Side-chain swaps in a nanobody directed at a Flavobacterium YopX domain protein

The starting design was a 115-residue nanobody, modelled with its three CDR loops and part of its framework against a YopX protein domain-containing protein from Flavobacterium. All structures and binding outcomes described here were computed, and none was measured.

Target sequence: MKYKDELVFIDNETGEKLIFNFNTWIEVIKGIIVKYTNKDSLEAEDLIMKRNFLMPETYNQVIFYSHDTEYHWAMLLVYGDNYWLNGINSDEPIDYLEWDQEYRKVNSLKEESFEFV

Starting nanobody: EVQLVESGGGLVQAGESLRLSCAASGSTLSGNPVGWYRQPPGKQREGVAAISSIDRTKYAESVKGRFAISKANAKNTVYLQMNSLRPEDTAVYYCKVYTEPDAYWGQGTQVTVSS

Predicted complex (target, then binder):
Amino acid sequence: MKYKDELVFIDNETGEKLIFNFNTWIEVIKGIIVKYTNKDSLEAEDLIMKRNFLMPETYNQVIFYSHDTEYHWAMLLVYGDNYWLNGINSDEPIDYLEWDQEYRKVNSLKEESFEFV
Amino acid sequence: EVQLVESGGGLVQAGESLRLSCAASGSTLSGNPVGWYRQPPGKQREGVAAISSIDRTKYAESVKGRFAISKANAKNTVYLQMNSLRPEDTAVYYCKVYTEPDAYWGQGTQVTVSS
């Protein structure tokens, strides 16, 4: 199953519009797992598949994903619930922004996973 | 069934403080993002503050530095401390929890700030 970019959602309560680049989000999470943990690409793909991120149908489902960083989701997949209370830092590493920008560029991904318009 | 109950609203004078509470049942707030929203008279509901599943906070520009969101996981409750209140903060305040299948709203609590 392929994830898609440019999914559009509107919040019926506030009128806020959100563009979700779901494929970009998944690929960035995968990249973080490979870069910042001891997992390889196949292990990262297996963790993502087992989490079973379903294609969102509503604005609120996308907000659930967007409230935490891609780095958080990556660490959650690898280390499990409450990882930040058990010695694994939830803060993005000091080199993360530079890595993220380059990773999106070389893999032809969107600049942002969530676009609030 | 997830239920959220807001409390702590009321009538106050400009410059005073209030603390709102949002108590949850039917789901834990731990691991789920929570937001505070408000609906001023005659306006759309707007975001005020949010706290992520790992306690990172965001604020609307209009309340930054005056309001503080926090969470007490042992009480399954989220708070909004509102300092230096202004008449334009007058609104019904709602909490909202985002769970993976759906989001849930409280019934709201009225905050009225007189000049």

Residues were numbered sequentially along each chain, without an antibody numbering scheme. The binder's P33 and Y98 lay against a target helix carrying F64 and H67. Its K96 hydrogen-bonded to target N60, E100 formed a salt bridge with target R51, and the P101 backbone bonded to target Q61. In CDR2, S52 and S53 bonded to target D68, I54 rested on target W84, and R56 reached target S90 and D91. Framework residues R45 and W105 met target E13.

Every swap was made in the binder, and each design was compared with the reference, the best design up to that point.

With G31P and Y98F, the design was predicted to outperform the starting nanobody. In CDR3, F98 kept the tyrosine's packing against target N60, I63 and F64 but no longer reached H67, which the binder's S52 now touched. Framework Q44 also met target T14. P31 made no steady contact, though proline may have stiffened CDR1, while removing the hydroxyl at 98 may have suited a largely nonpolar patch. Neither swap could be credited alone, and both were carried into the new reference.

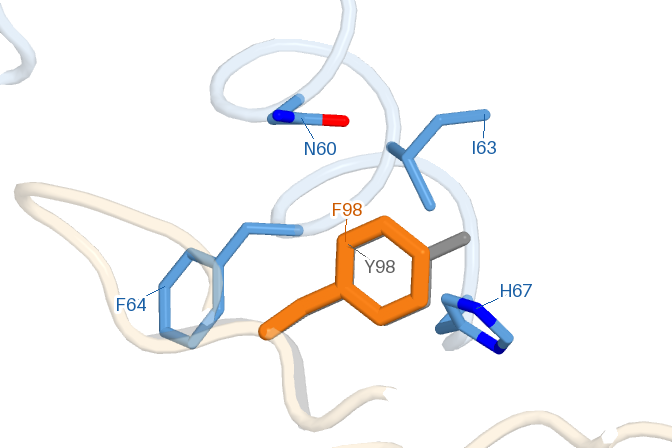
Y98F beside target N60, I63, F64 and H67, with the old side chain gray, the new one orange and target residues blue. Only one of the repeated predictions is pictured each time, with dashes for its possible hydrogen bonds; a bond that most other predictions lack is treated as absent in the text.

The predicted effect of P33V and I54L on binding was strongly unfavorable. V33 retained target H67 but lost F64. L54 added target D68 and S90 to the isoleucine's partners, H72 and W84, while framework Y37 lost target T14. The leucine's wider reach evidently did not ensure a better fit.

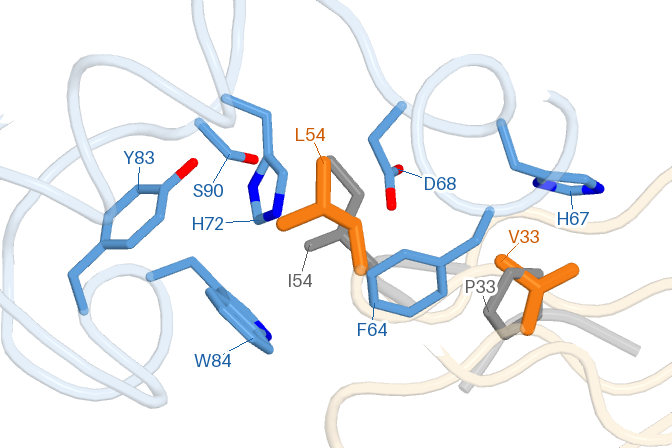
I54L and P33V with target F64, H67, D68, H72, Y83, W84 and S90.

After I54V and E100R, the computed affinity was much lower. The shorter valine kept target W84 and touched S90 but lost H72. R100 placed a positive charge near target R51, where glutamate had formed a salt bridge. Repulsion was a plausible cause, although the valine could also have contributed.

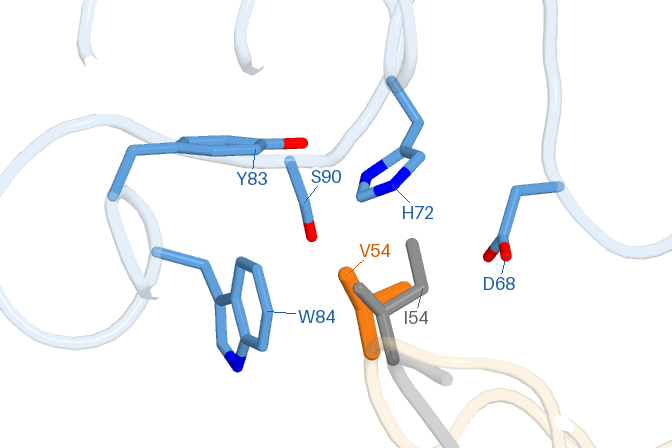
I54V with target D68, H72, Y83, W84 and S90.

Introduced into the reference, A50H and S53V left predicted binding about the same. H50 packed against target H67, which alanine had only grazed. V53 gave up the serine hydroxyl but bonded to target D68 through its backbone and leaned on W84. Gains and losses may have balanced, and neither swap was retained.

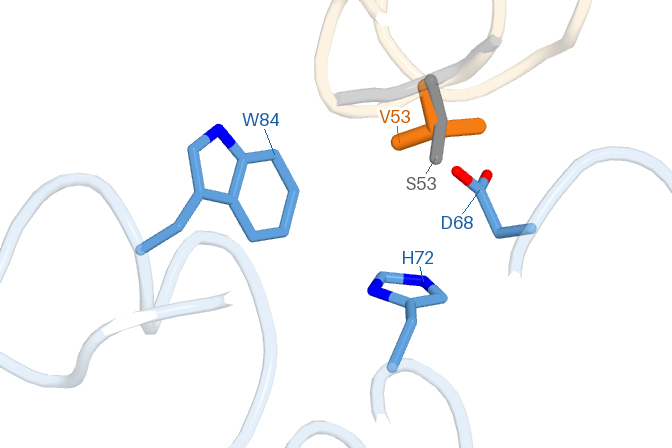
S53V with target D68, H72 and W84.

S53E and F98R rendered the binder far less potent in the prediction. E53 bonded to target H72 but brought its negative charge close to D68. R98 bonded to target N60 and still touched I63, yet lost F64. The new hydrogen bonds probably could not repay the cost of charge beside a like charge or a nonpolar surface.

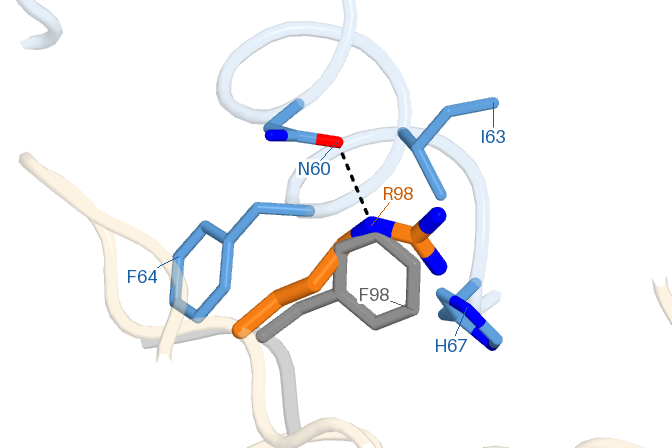
F98R with target N60, I63, F64 and H67.

The design carrying F98Q and E100G was expected to bind far less strongly. It could not be placed reliably on the target, so its contacts were unknown. The swaps removed both the ring lying on the target helix and the carboxylate paired with target R51, and glycine may also have loosened CDR3.

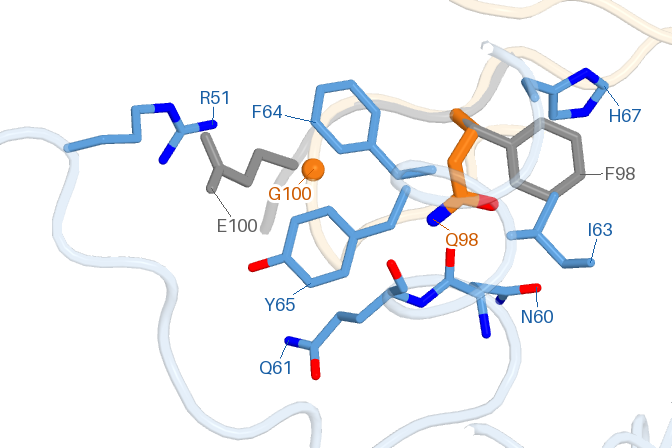
F98Q and E100G laid onto the earlier design's pose, with target R51, N60, Q61, I63, F64, Y65 and H67.

Against R56Y and K96T, the reference remained by far the better predicted binder. R56 had only brushed target T69 in this reference, and tyrosine found no steady partner. Threonine, much shorter than lysine, lost the hydrogen bond to target N60, and the binder's F98 lost N60 too. This suggested that K96 helped to seat CDR3.

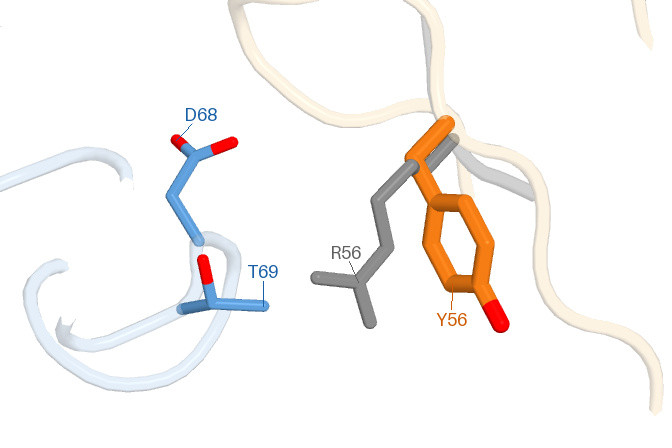
R56Y with target D68 and T69.

The computed effect of P33V and K58F was favorable. V33 exchanged target F64 for I63 while keeping H67. In CDR2, K58 had scarcely reached target S66, whereas F58 packed against H67, whose ring offered a suitable surface for an aromatic side chain. The binder's R56 now bonded to the H67 backbone and rested on T69, although F98 lost F64. Since P33V had fared badly alongside I54L, the accompanying swap mattered, but valine's own contribution remained unknown. This design became the reference.

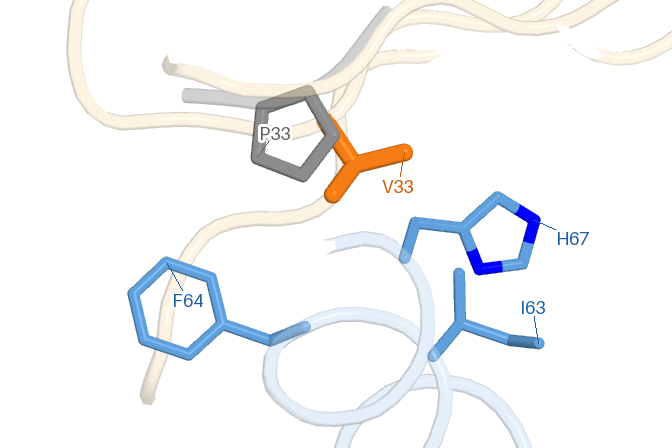
P33V with target I63, F64 and H67.

After R56Y and F98W, the predicted affinity fell steeply, and no dependable binding arrangement emerged. Tyrosine replaced the arginine that had bonded to the target's H67 backbone. Tryptophan may have been too bulky for the space beside target N60 and I63, though this could only be inferred.

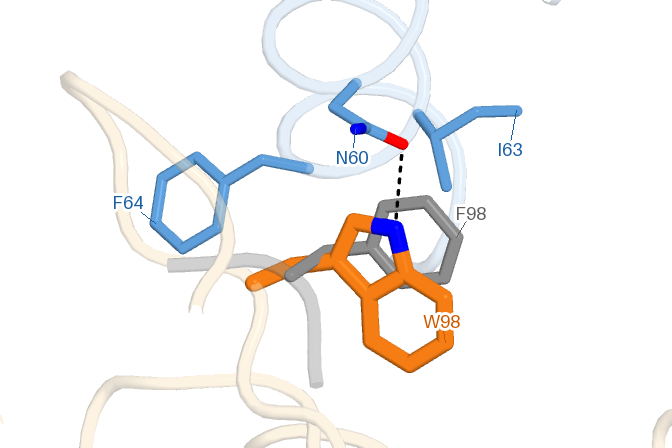
F98W with target N60, I63 and F64.

Placed in the reference, P31G and N32Y severely impaired modelled binding. Both CDR1 positions only skimmed target F64, before and after, so their own contacts did not explain the result. Elsewhere, the binder's P101 lost its bond to target Q61 and R56 left T69, perhaps because a more flexible CDR1 altered the seating.

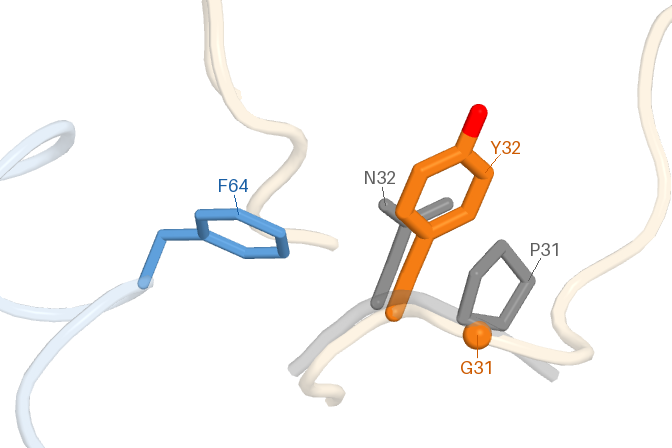
P31G and N32Y with target F64.

P31Y and N32Y made the binder much less potent by prediction. Y31 reached target N82 and Y32 packed on F64, so the added contacts gave no account of the decline. Both this design and the preceding one removed P31 and introduced Y32, and either could have disturbed the loop's shape.

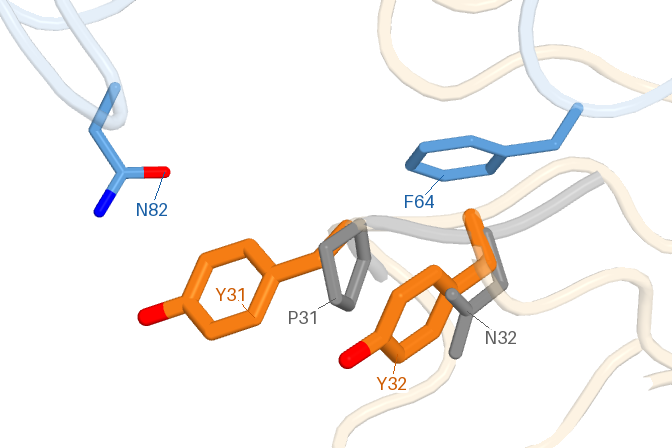
P31Y and N32Y with target F64 and N82.

The F98Y and T99I design was expected to bind much more weakly, and its position on the target was uncertain. Tyrosine had been accommodated at 98 in the starting design. Suspicion therefore fell on isoleucine, replacing a threonine that hardly met target F64, or on tyrosine's fit in the altered surroundings.

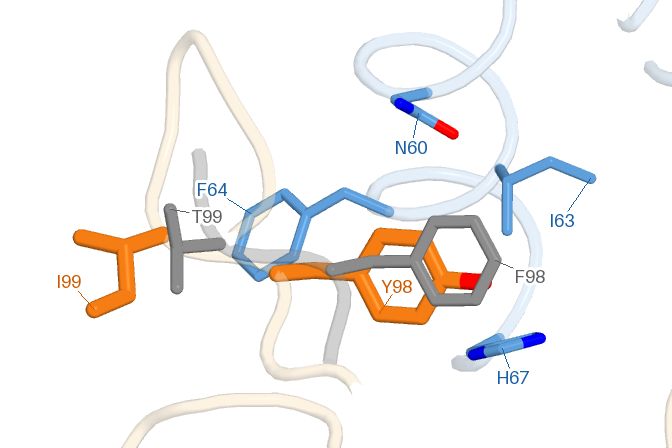
F98Y and T99I with target N60, I63, F64 and H67.

With A50H and T99V, the design fell far short of the reference in predicted binding. H50 again packed on target H67, V99 had no steady contact, and the binder's P101 lost its bond to Q61. Both replacements tried at 99 removed a hydroxyl that may have supported CDR3. However, H50 might also have been less welcome now that F58 shared H67.

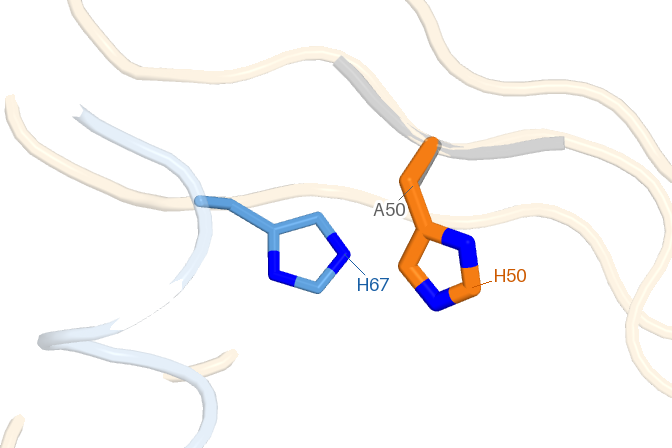
A50H with target H67.

For N32S and R56Y, the predicted effect was highly unfavorable. S32 made no lasting contact. Y56 still rested on target T69 but lost the bond to the H67 backbone, and the link from binder P101 to target Q61 also disappeared. Every design containing Y56 fared poorly, although each carried a second swap.

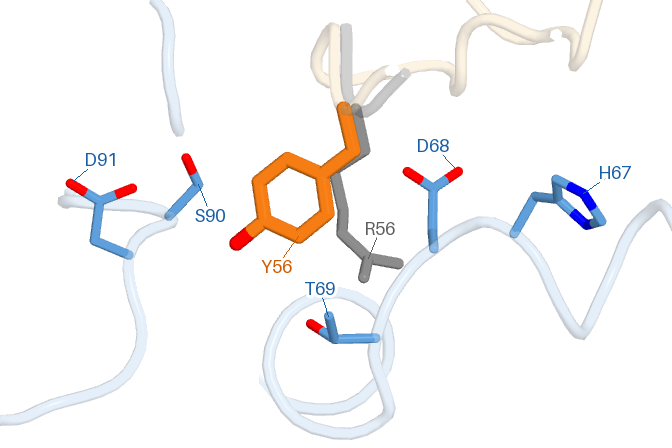
R56Y with target H67, D68, T69, S90 and D91.

After I54V and F98L, the modelled affinity was far lower, with no trustworthy placement of the binder. Smaller side chains replaced both the isoleucine on target H72 and W84 and the phenylalanine on N60 and I63. Trimming two separate nonpolar contacts may have left too little to hold the complex.

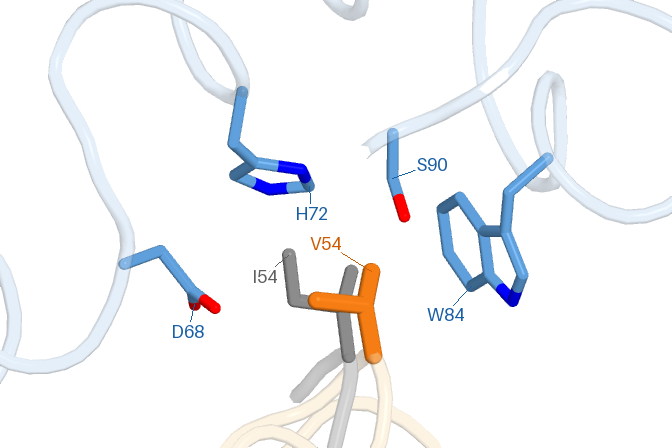
I54V with target D68, H72, W84 and S90.

Introduced together, F98I and P101Y greatly weakened predicted binding. I98 touched target N60, I63 and F64, and Y101 packed on the target's L54. The backbone bond to target Q61 passed from binder position 101 to E100, while S53 lost its backbone bond to D68 and R56 left T69. Losing the flat ring or the proline's constraint may have shifted the binder.

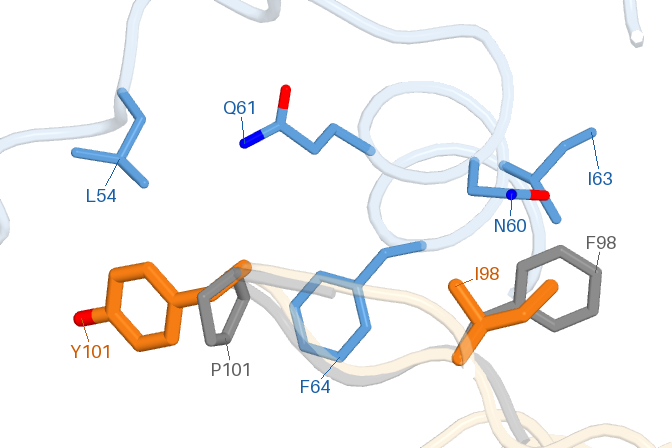
F98I and P101Y with target L54, N60, Q61, I63 and F64.

The best design overall thus carried G31P, P33V, K58F and Y98F. It was predicted to bind far better than the starting nanobody, and its interface was modelled with confidence.

Final nanobody: EVQLVESGGGLVQAGESLRLSCAASGSTLSPNVVGWYRQPPGKQREGVAAISSIDRTFYAESVKGRFAISKANAKNTVYLQMNSLRPEDTAVYYCKVFTEPDAYWGQGTQVTVSS

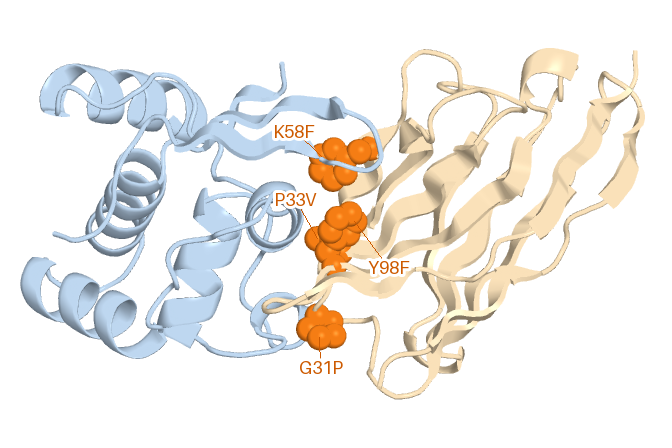
The final complex, with the target pale blue, the binder pale orange and side chains that differ from the start as orange spheres.

Within the limits of paired swaps, the predictions favored nonpolar cover for the target's N60 to H67 stretch, supplied by phenylalanine at binder positions 58 and 98 and valine at 33. They favored isoleucine at 54 against target H72 and W84. Around these lay polar partners: E100 for target R51, K96 for N60, R56 for the H67 backbone, and small serines at 52 and 53 for D68, although valine at 53 was tolerated alongside H50. Framework Y37, Q44, R45 and W105 held target E13 and T14 and were never varied.

The predictions also favored keeping P31, N32, T99 and P101, possibly for loop shape. They argued against like charges beside target R51 or D68, against tyrosine at binder position 56, and against replacing the phenylalanine at 98. Extra contacts alone were a poor guide, since several designs that gained them were predicted to bind much more weakly.